The target is a putative restriction endonuclease domain-containing protein from Cyanobacteriota.

Target sequence: MIAIQNRLWTVEEYHRMIDVGILTPDDKVELLDGRIIQMSPQTPPHAATTQRIDRYLQNIVRDRAEIRVQLPITLSTSEPEPDIAVVRIDPAAYGDHHPTSSEILLLIEVSYSTFDIDFNEKALIYARAGIGDYWILNILECQVYILRHPTESGYQDIIVRSPDAAITPLAFPEIAIPFSELFLP

Starting minibinder sequence: MDTNMSDEEFDRELEAYLRAAAGDEELKSIIANFVLQMLGIALEESGTPDAEAVARRRVDRVYERARRASQ

Folding the sequences together gives this model.
Amino acid sequence: MIAIQNRLWTVEEYHRMIDVGILTPDDKVELLDGRIIQMSPQTPPHAATTQRIDRYLQNIVRDRAEIRVQLPITLSTSEPEPDIAVVRIDPAAYGDHHPTSSEILLLIEVSYSTFDIDFNEKALIYARAGIGDYWILNILECQVYILRHPTESGYQDIIVRSPDAAITPLAFPEIAIPFSELFLP
Amino acid sequence: MDTNMSDEEFDRELEAYLRAAAGDEELKSIIANFVLQMLGIALEESGTPDAEAVARRRVDRVYERARRASQ
Repeated sequence: MIAIQNRLWTVEEYHRMIDVGILTPDDKVELLDGRIIQMSPQTPPHAATTQRIDRYLQNIVRDRAEIRVQLPITLSTSEPEPDIAVVRIDPAAYGDHHPTSSEILLLIEVSYSTFDIDFNEKALIYARAGIGDYWILNILECQVYILRHPTESGYQDIIVRSPDAAITPLAFPEIAIPFSELFLP
Repeated sequence: MDTNMSDEEFDRELEAYLRAAAGDEELKSIIANFVLQMLGIALEESGTPDAEAVARRRVDRVYERARRASQ
């Protein structure tokens, strides 16, 4: 009988597998609390919504922050690839590291079929990392979940917004984003 | 690492990764354990006698190649 090992991977081990080439971009994986997870294929509504948010945010933050689309962030036990990460400007343009939790101003997950993962597993990971502003766009229900005040047990504030509201990022308190700008018409 | 490959392709890729890790016993262990994890997933998904025989041969090659590369 073959004994197949099922173990958890550290971020360091995950990076070493990437560096040696046994994990490649074509594998389409992320590391979530030590587990290497294959990401779901993107559907047209998901991809179009992500692109719309990227364009809108680029226009309103301009040179005040960097917008990253489906690129890694490095946390203590995870390296997820959130749909949108608004991060601090880095002089090296993140050429030598992925953004860490102290560099992250806002994370947005666009949720089509993955809401349970985004709201439960990823929310806990992001909260434990101390990420202060996390939005989940549920495009099937046309709702935005705003998660704030991270703790070791999760986010303490969860607010649901409908299409007629505006949303203000914590990092840019003077900006009011109409909800209609985030969702497809 | 693609598990839909010939035994010759599997051995060649495994040898290349272990050779790239020459002198690094921790990295060799990481590579070996990851390949074993992937073989376990592939076996679970297929579950045929042929798939089990391929997986067993490949498990034996992982241990053999890891031993040879560290010597």

All structures and binding outcomes here come from prediction, not from measurement.

## Variant 1: Asp2Asn/Phe34Leu

Variant Asp2Asn/Phe34Leu has far lower predicted affinity than the starting design, which remains the current lead. Binder Asp2, in a loop, has no steady contact, whereas Phe34, on helix 2, nestles among target Trp9, Met17, Ile22, Leu23 and Ile36. The variant cannot be placed confidently on the target. Leucine may underfill this hydrophobic patch, though neither mutation is tested alone.

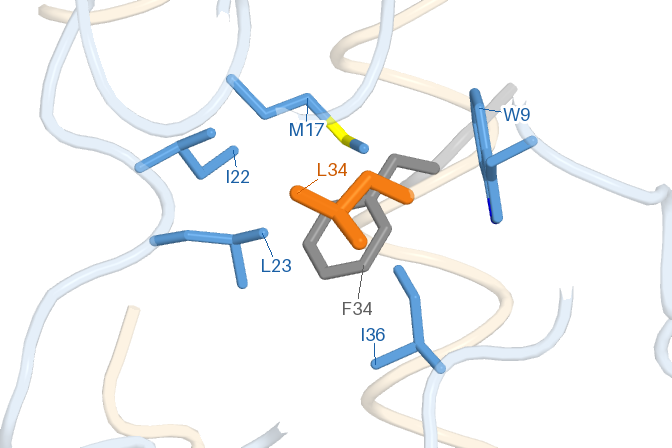
Phe34Leu, with the old side chain gray, the new one orange and target Trp9, Met17, Ile22, Leu23 and Ile36 blue. Each close-up shows one of several predicted models, with close polar atoms joined by dashes; the text follows the consensus of the predictions, so the two can differ.

## Variant 2: Leu36Phe

Put simply, Leu36Phe is predicted to make the binder stick far less tightly, and it is set aside. Binder Leu36, on helix 2, only grazes target Ile4. With phenylalanine there, no reliable complex emerges, a result that so light a contact does not explain.

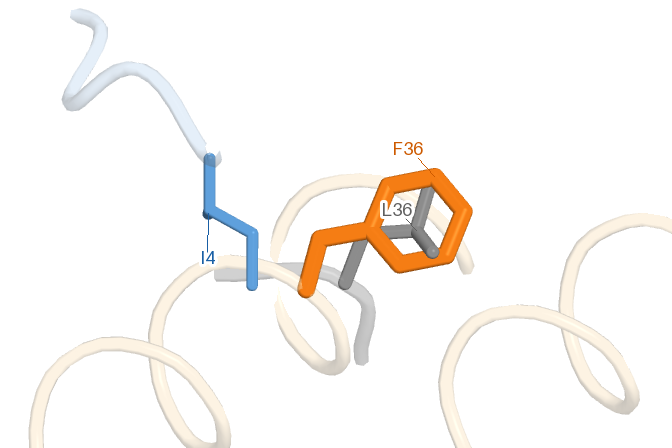
Leu36Phe beside target Ile4.

## Variant 3: Ile30His

Ile30His is likely a major setback and is dropped. On binder helix 2, Ile30 rests against target Trp9, Glu13 and Met17. The variant's position on the target is uncertain, but a polar imidazole plausibly suits this largely nonpolar spot less well than a branched hydrocarbon does.

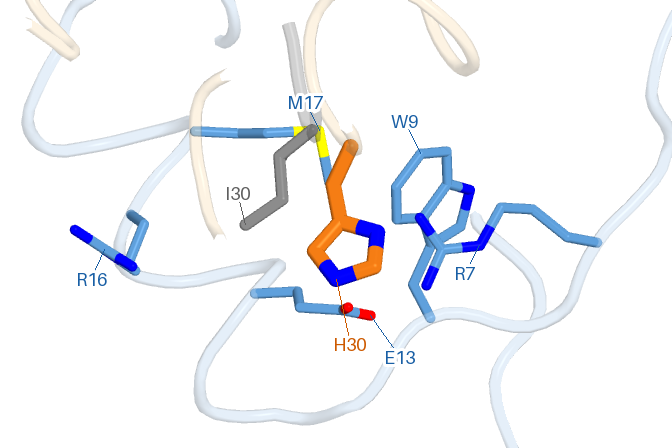
Ile30His laid onto the current lead's pose, with target Arg7, Trp9, Glu13, Arg16 and Met17.

## Variant 4: Tyr17Lys/Gln37Glu

Under Tyr17Lys/Gln37Glu, the interface is expected to become much weaker, so the current lead stands. Binder Tyr17, on helix 1, lies against target Gly21 and Ile22 and hydrogen-bonds to the Gly21 backbone. Binder Gln37, on helix 2, leans on target Trp9 and hydrogen-bonds to both Trp9 and the Arg7 backbone.

No dependable binding mode is found for the variant. Lysine lacks the aromatic ring, and charged glutamate cannot donate hydrogen bonds as glutamine's amide does, so either mutation could be responsible.

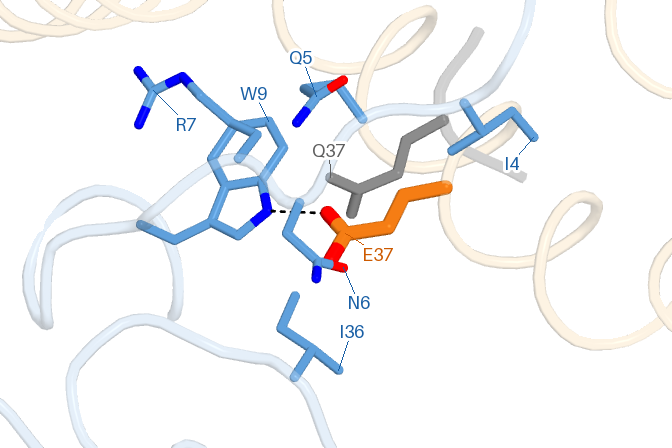
Gln37Glu with target Ile4, Gln5, Asn6, Arg7, Trp9 and Ile36.

## Variant 5: Leu27Trp

Variant Leu27Trp has far lower computed affinity than the current lead and is not kept. Binder Leu27, early in helix 2, sits against target Arg16. Tryptophan can stack on arginine, but this variant finds no convincing fit, perhaps because the indole is too bulky here.

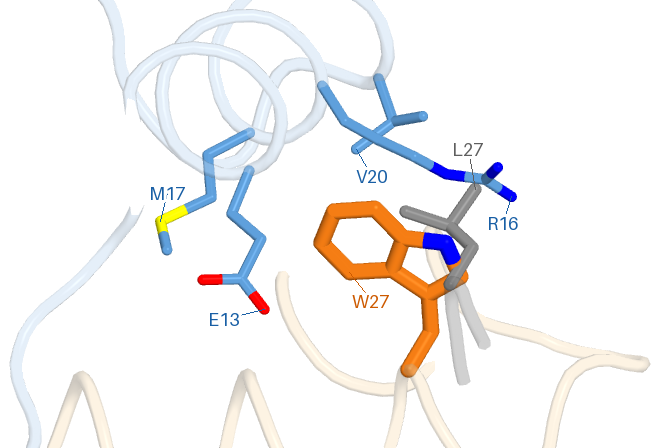
Leu27Trp near target Glu13, Arg16, Met17 and Val20.

## Variant 6: Phe34Ile/Leu36His

In short, Phe34Ile/Leu36His is predicted to loosen the binder's grip greatly, and neither mutation is retained. Binder helix 2 gives up both the ring that fills the patch around target Trp9 and Met17 and the leucine that brushes target Ile4. The new contacts cannot be read with confidence. A smaller residue at 34 may again leave a gap, but histidine at 36 could also contribute.

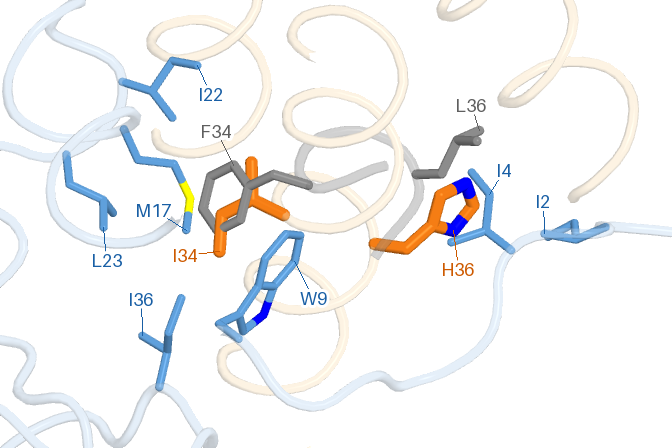
Phe34Ile/Leu36His with target Ile2, Ile4, Trp9, Met17, Ile22, Leu23 and Ile36.

## Variant 7: Leu27Tyr

Leu27Tyr is likely a large step backward, leaving the current lead in place. The binder leucine's contact with target Arg16 gives way to an ill-defined complex. Tyrosine thus fares as tryptophan does, suggesting that large aromatic rings fit poorly at this position.

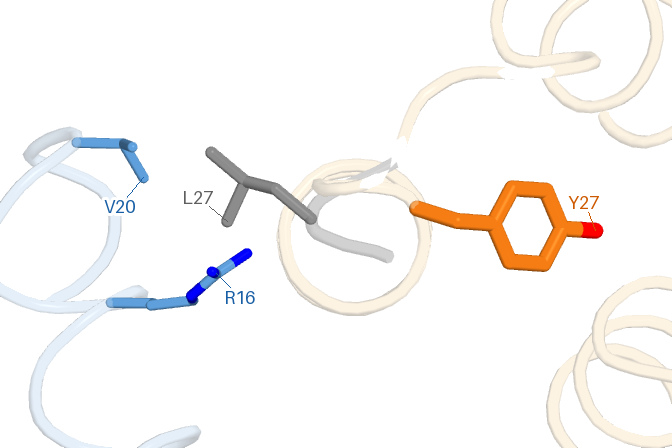
Leu27Tyr beside target Arg16 and Val20.

## Variant 8: Phe34Glu

With Phe34Glu, the modelled interface becomes far weaker, and the mutation is discarded. Here the loss of binder Phe34 is tested alone, and it is enough to leave the binder without a clear placement. Burying a carboxylate among target Trp9, Met17, Ile22, Leu23 and Ile36 would probably strip it of water without offering an opposite charge.

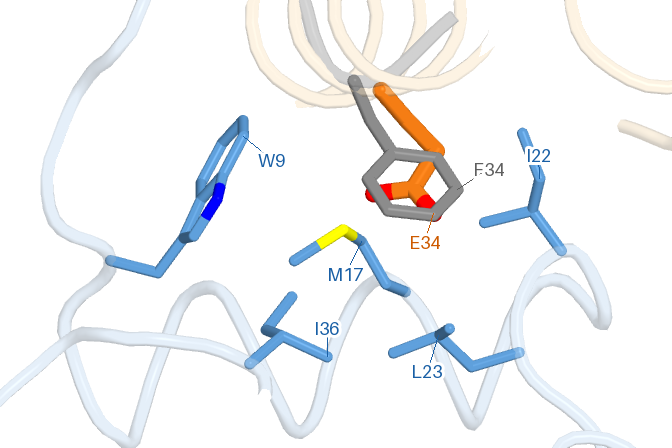
Phe34Glu laid onto the current lead's pose, among target Trp9, Met17, Ile22, Leu23 and Ile36.

## Variant 9: Asp24Trp

For Asp24Trp, predicted affinity is far below that of the current lead, which stays. Binder Asp24, in the loop before helix 2, forms a salt bridge with target Arg16. Tryptophan yields no trustworthy arrangement, which may reflect the lost charge pair, the added bulk or both.

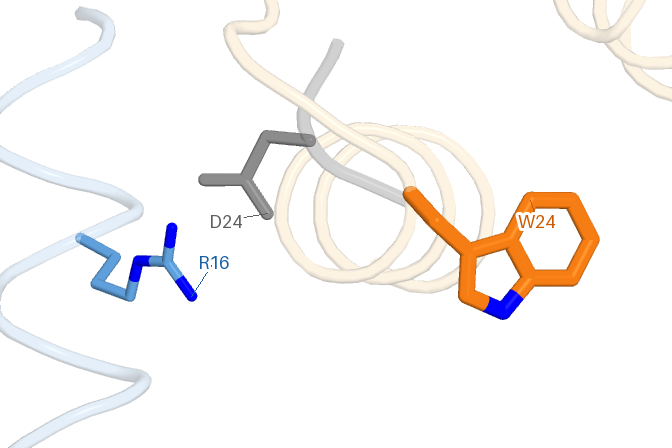
Asp24Trp laid onto the current lead's pose, beside target Arg16.

## Variant 10: Leu36Phe/Ile41Arg

Put simply, Leu36Phe/Ile41Arg is predicted to make the binder stick more tightly, and this variant becomes the current lead. On binder helix 2, Phe36 lies along target Ile4, Gln5 and Asn6, where leucine only skimmed Ile4. Binder Arg41 replaces an isoleucine with no steady contact and hydrogen-bonds to the backbone of target Ile36.

Elsewhere, binder Met1 meets target Ile22, and binder Asn33 touches target Ile4 and hydrogen-bonds to the Ala3 backbone. Binder Ile31 and Val59 lose their respective contacts with target Val20 and Ile2.

Since Leu36Phe alone fares badly, Arg41 makes the difference in that background, perhaps by holding the helix where the ring can fit. Whether it would help without Phe36 is untested.

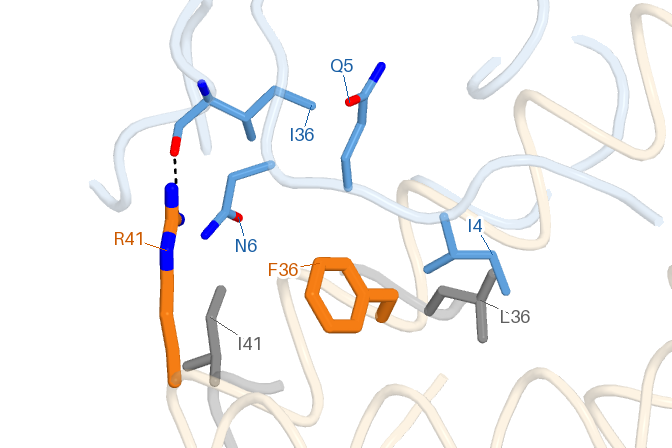
Leu36Phe/Ile41Arg with target Ile4, Gln5, Asn6 and Ile36.

## Variant 11: Leu27Thr

Leu27Thr is likely a wash and is not carried forward. In the current lead, binder Leu27 presses against target Arg16 and Val20, while threonine instead hydrogen-bonds to Arg16. The polar contact appears to offset the lost packing. Alongside the aromatic variants, made on the starting design, this suggests that size matters more here than hydrophobicity.

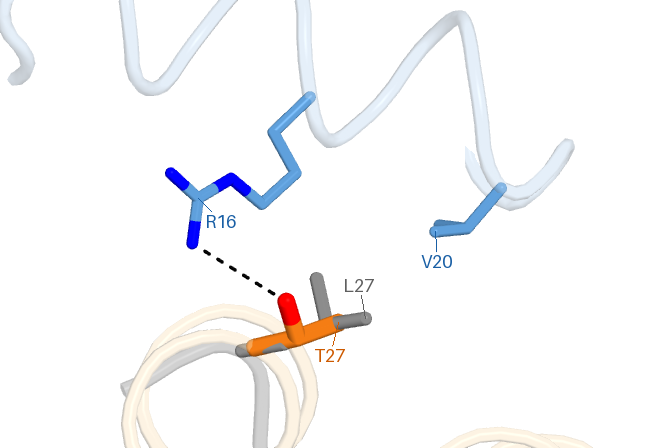
Leu27Thr beside target Arg16 and Val20.

## Variant 12: Thr3Tyr

Under Thr3Tyr, the interface is expected to become stronger, giving a new current lead. Thr3, in the binder's N-terminal loop, has no lasting contact, while tyrosine just reaches target Ile22 and Asp27. Binder Val35 also gains packing against target Ile22. The ring's own contacts are light, so some of the benefit may be indirect.

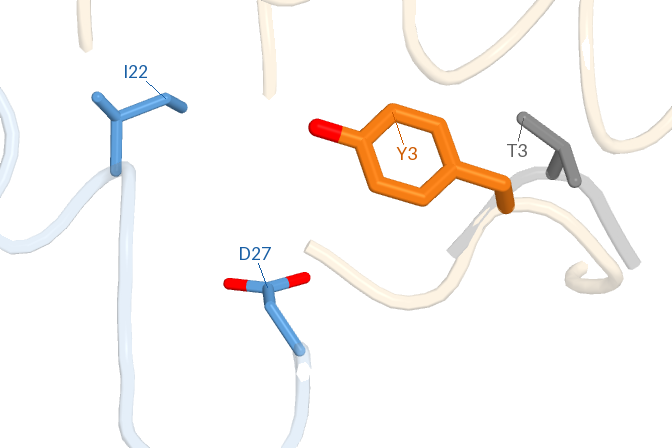
Thr3Tyr near target Ile22 and Asp27.

## Variant 13: Glu52Ser

Variant Glu52Ser has predicted affinity similar to that of the current lead and is not adopted. Binder Glu52, on helix 3, only brushes target Asn6, and serine makes no consistent contact. This peripheral touch seems to contribute little.

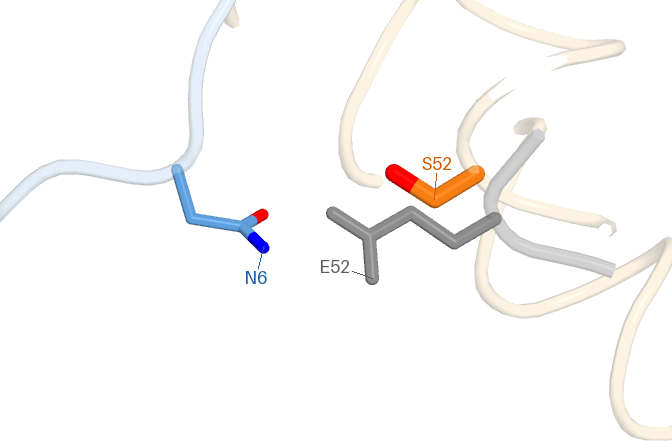
Glu52Ser near target Asn6.

## Variant 14: Met38Val

In plain terms, Met38Val is predicted to make the binder hold far less tightly, so methionine stays. From binder helix 2, Met38 lightly touches target Asp27, Val29 and Gln38, none of which the shorter valine steadily reaches. Binder Leu27 and Val35 also lose their packing against target Val20 and Ile22, respectively, and binder Arg41 loses its hydrogen bond. Beta-branched valine is less at home in a helix and may unsettle this one, spreading the damage beyond its own contacts.

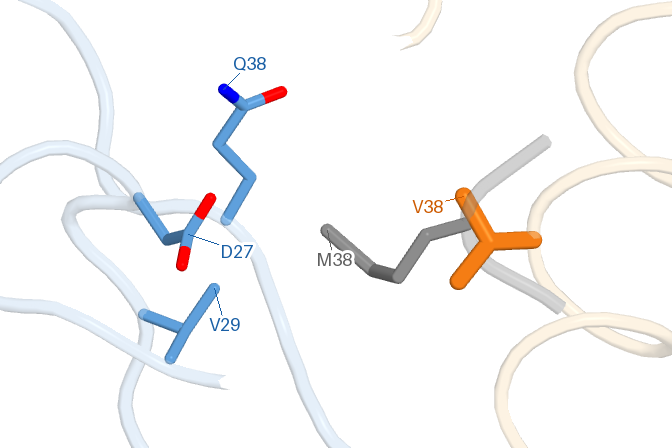
Met38Val with target Asp27, Val29 and Gln38.

## Variant 15: Tyr17Lys

Tyr17Lys is likely a severe setback and is left behind. Binder Tyr17 covers target Gly21 and Ile22 and hydrogen-bonds to the Gly21 backbone, whereas the lysine variant has no well-defined bound position. The mutation is harmful even without Gln37Glu, presumably because a flexible, charged chain cannot replace the flat ring. The effect of Gln37Glu alone remains unknown.

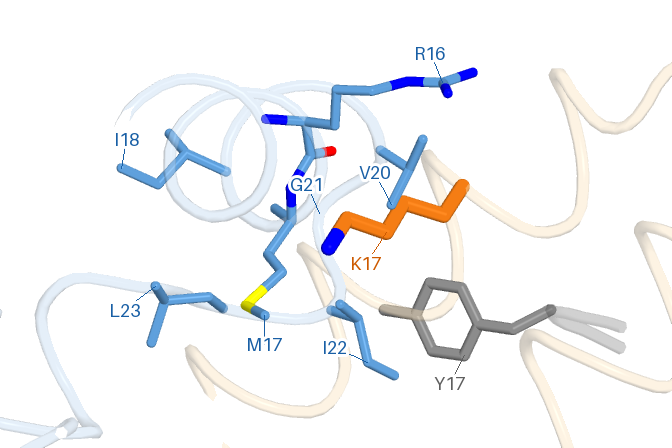
Tyr17Lys laid onto the current lead's pose, with target Gly21, Ile22 and their neighbors.

## Variant 16: Lys28Val

With Lys28Val, the modelled interface becomes stronger, and the variant takes over as the current lead. On binder helix 2, Lys28 has no stable contact, and valine makes only a glancing one with target Ile2. Binder Met38 now sits more firmly against target Asp27. A small adjustment of the helix may be involved, but the contacts do not fully explain the gain.

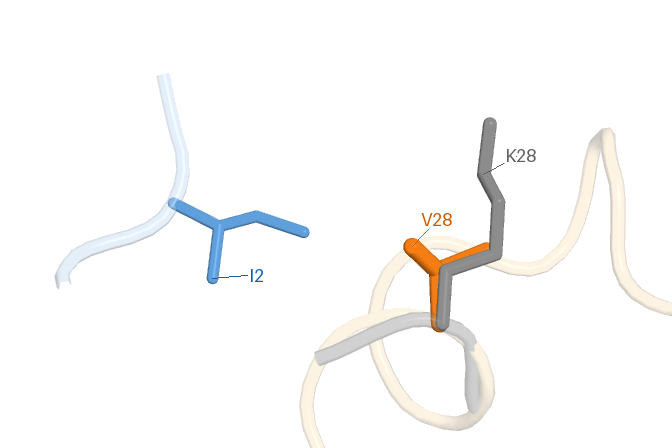
Lys28Val near target Ile2.

## What the target wants

The best design overall carries Thr3Tyr/Lys28Val/Leu36Phe/Ile41Arg. It is predicted to bind far better than the start, with a confidently modelled interface.

Final sequence: MDYNMSDEEFDRELEAYLRAAAGDEELVSIIANFVFQMLGRALEESGTPDAEAVARRRVDRVYERARRASQ

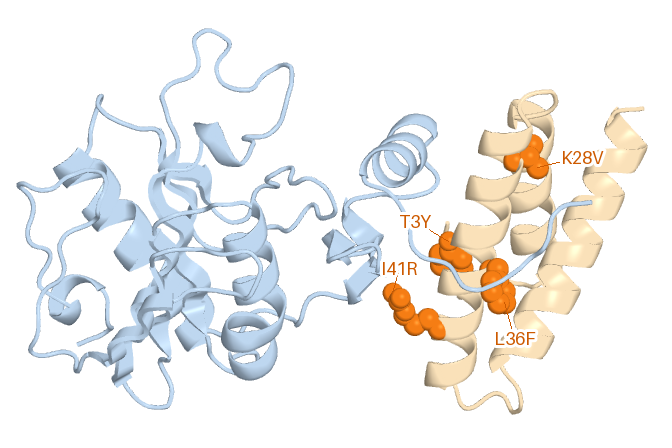
The final complex, with the target pale blue, the binder pale orange and the side chains that differ from the start as orange spheres.

The predictions favor an interface built around binder helix 2. At its center, aromatic Phe34 and aliphatic Ile30 cover the hydrophobic patch around target Trp9 and Met17, while binder Tyr17 adds a ring and a hydrogen bond at the target's Gly21 loop. Acidic binder residues Asp24 and Glu26 pair with target Arg16, and the amides of binder Asn33 and Gln37 hydrogen-bond to the target's N-terminal stretch, though of these polar residues only Asp24 is tested alone.

They also favor a binder with Phe36 accompanied by Arg41, a long, flexible methionine at 38, tyrosine at 3 and valine at 28. Position 27 accepts leucine or threonine, and position 52 glutamate or serine. The predictions argue against large rings at 27, tryptophan at 24, histidine at 30, lysine at 17, valine at 38, Phe36 on its own, and a negative charge or, probably, a smaller side chain at 34.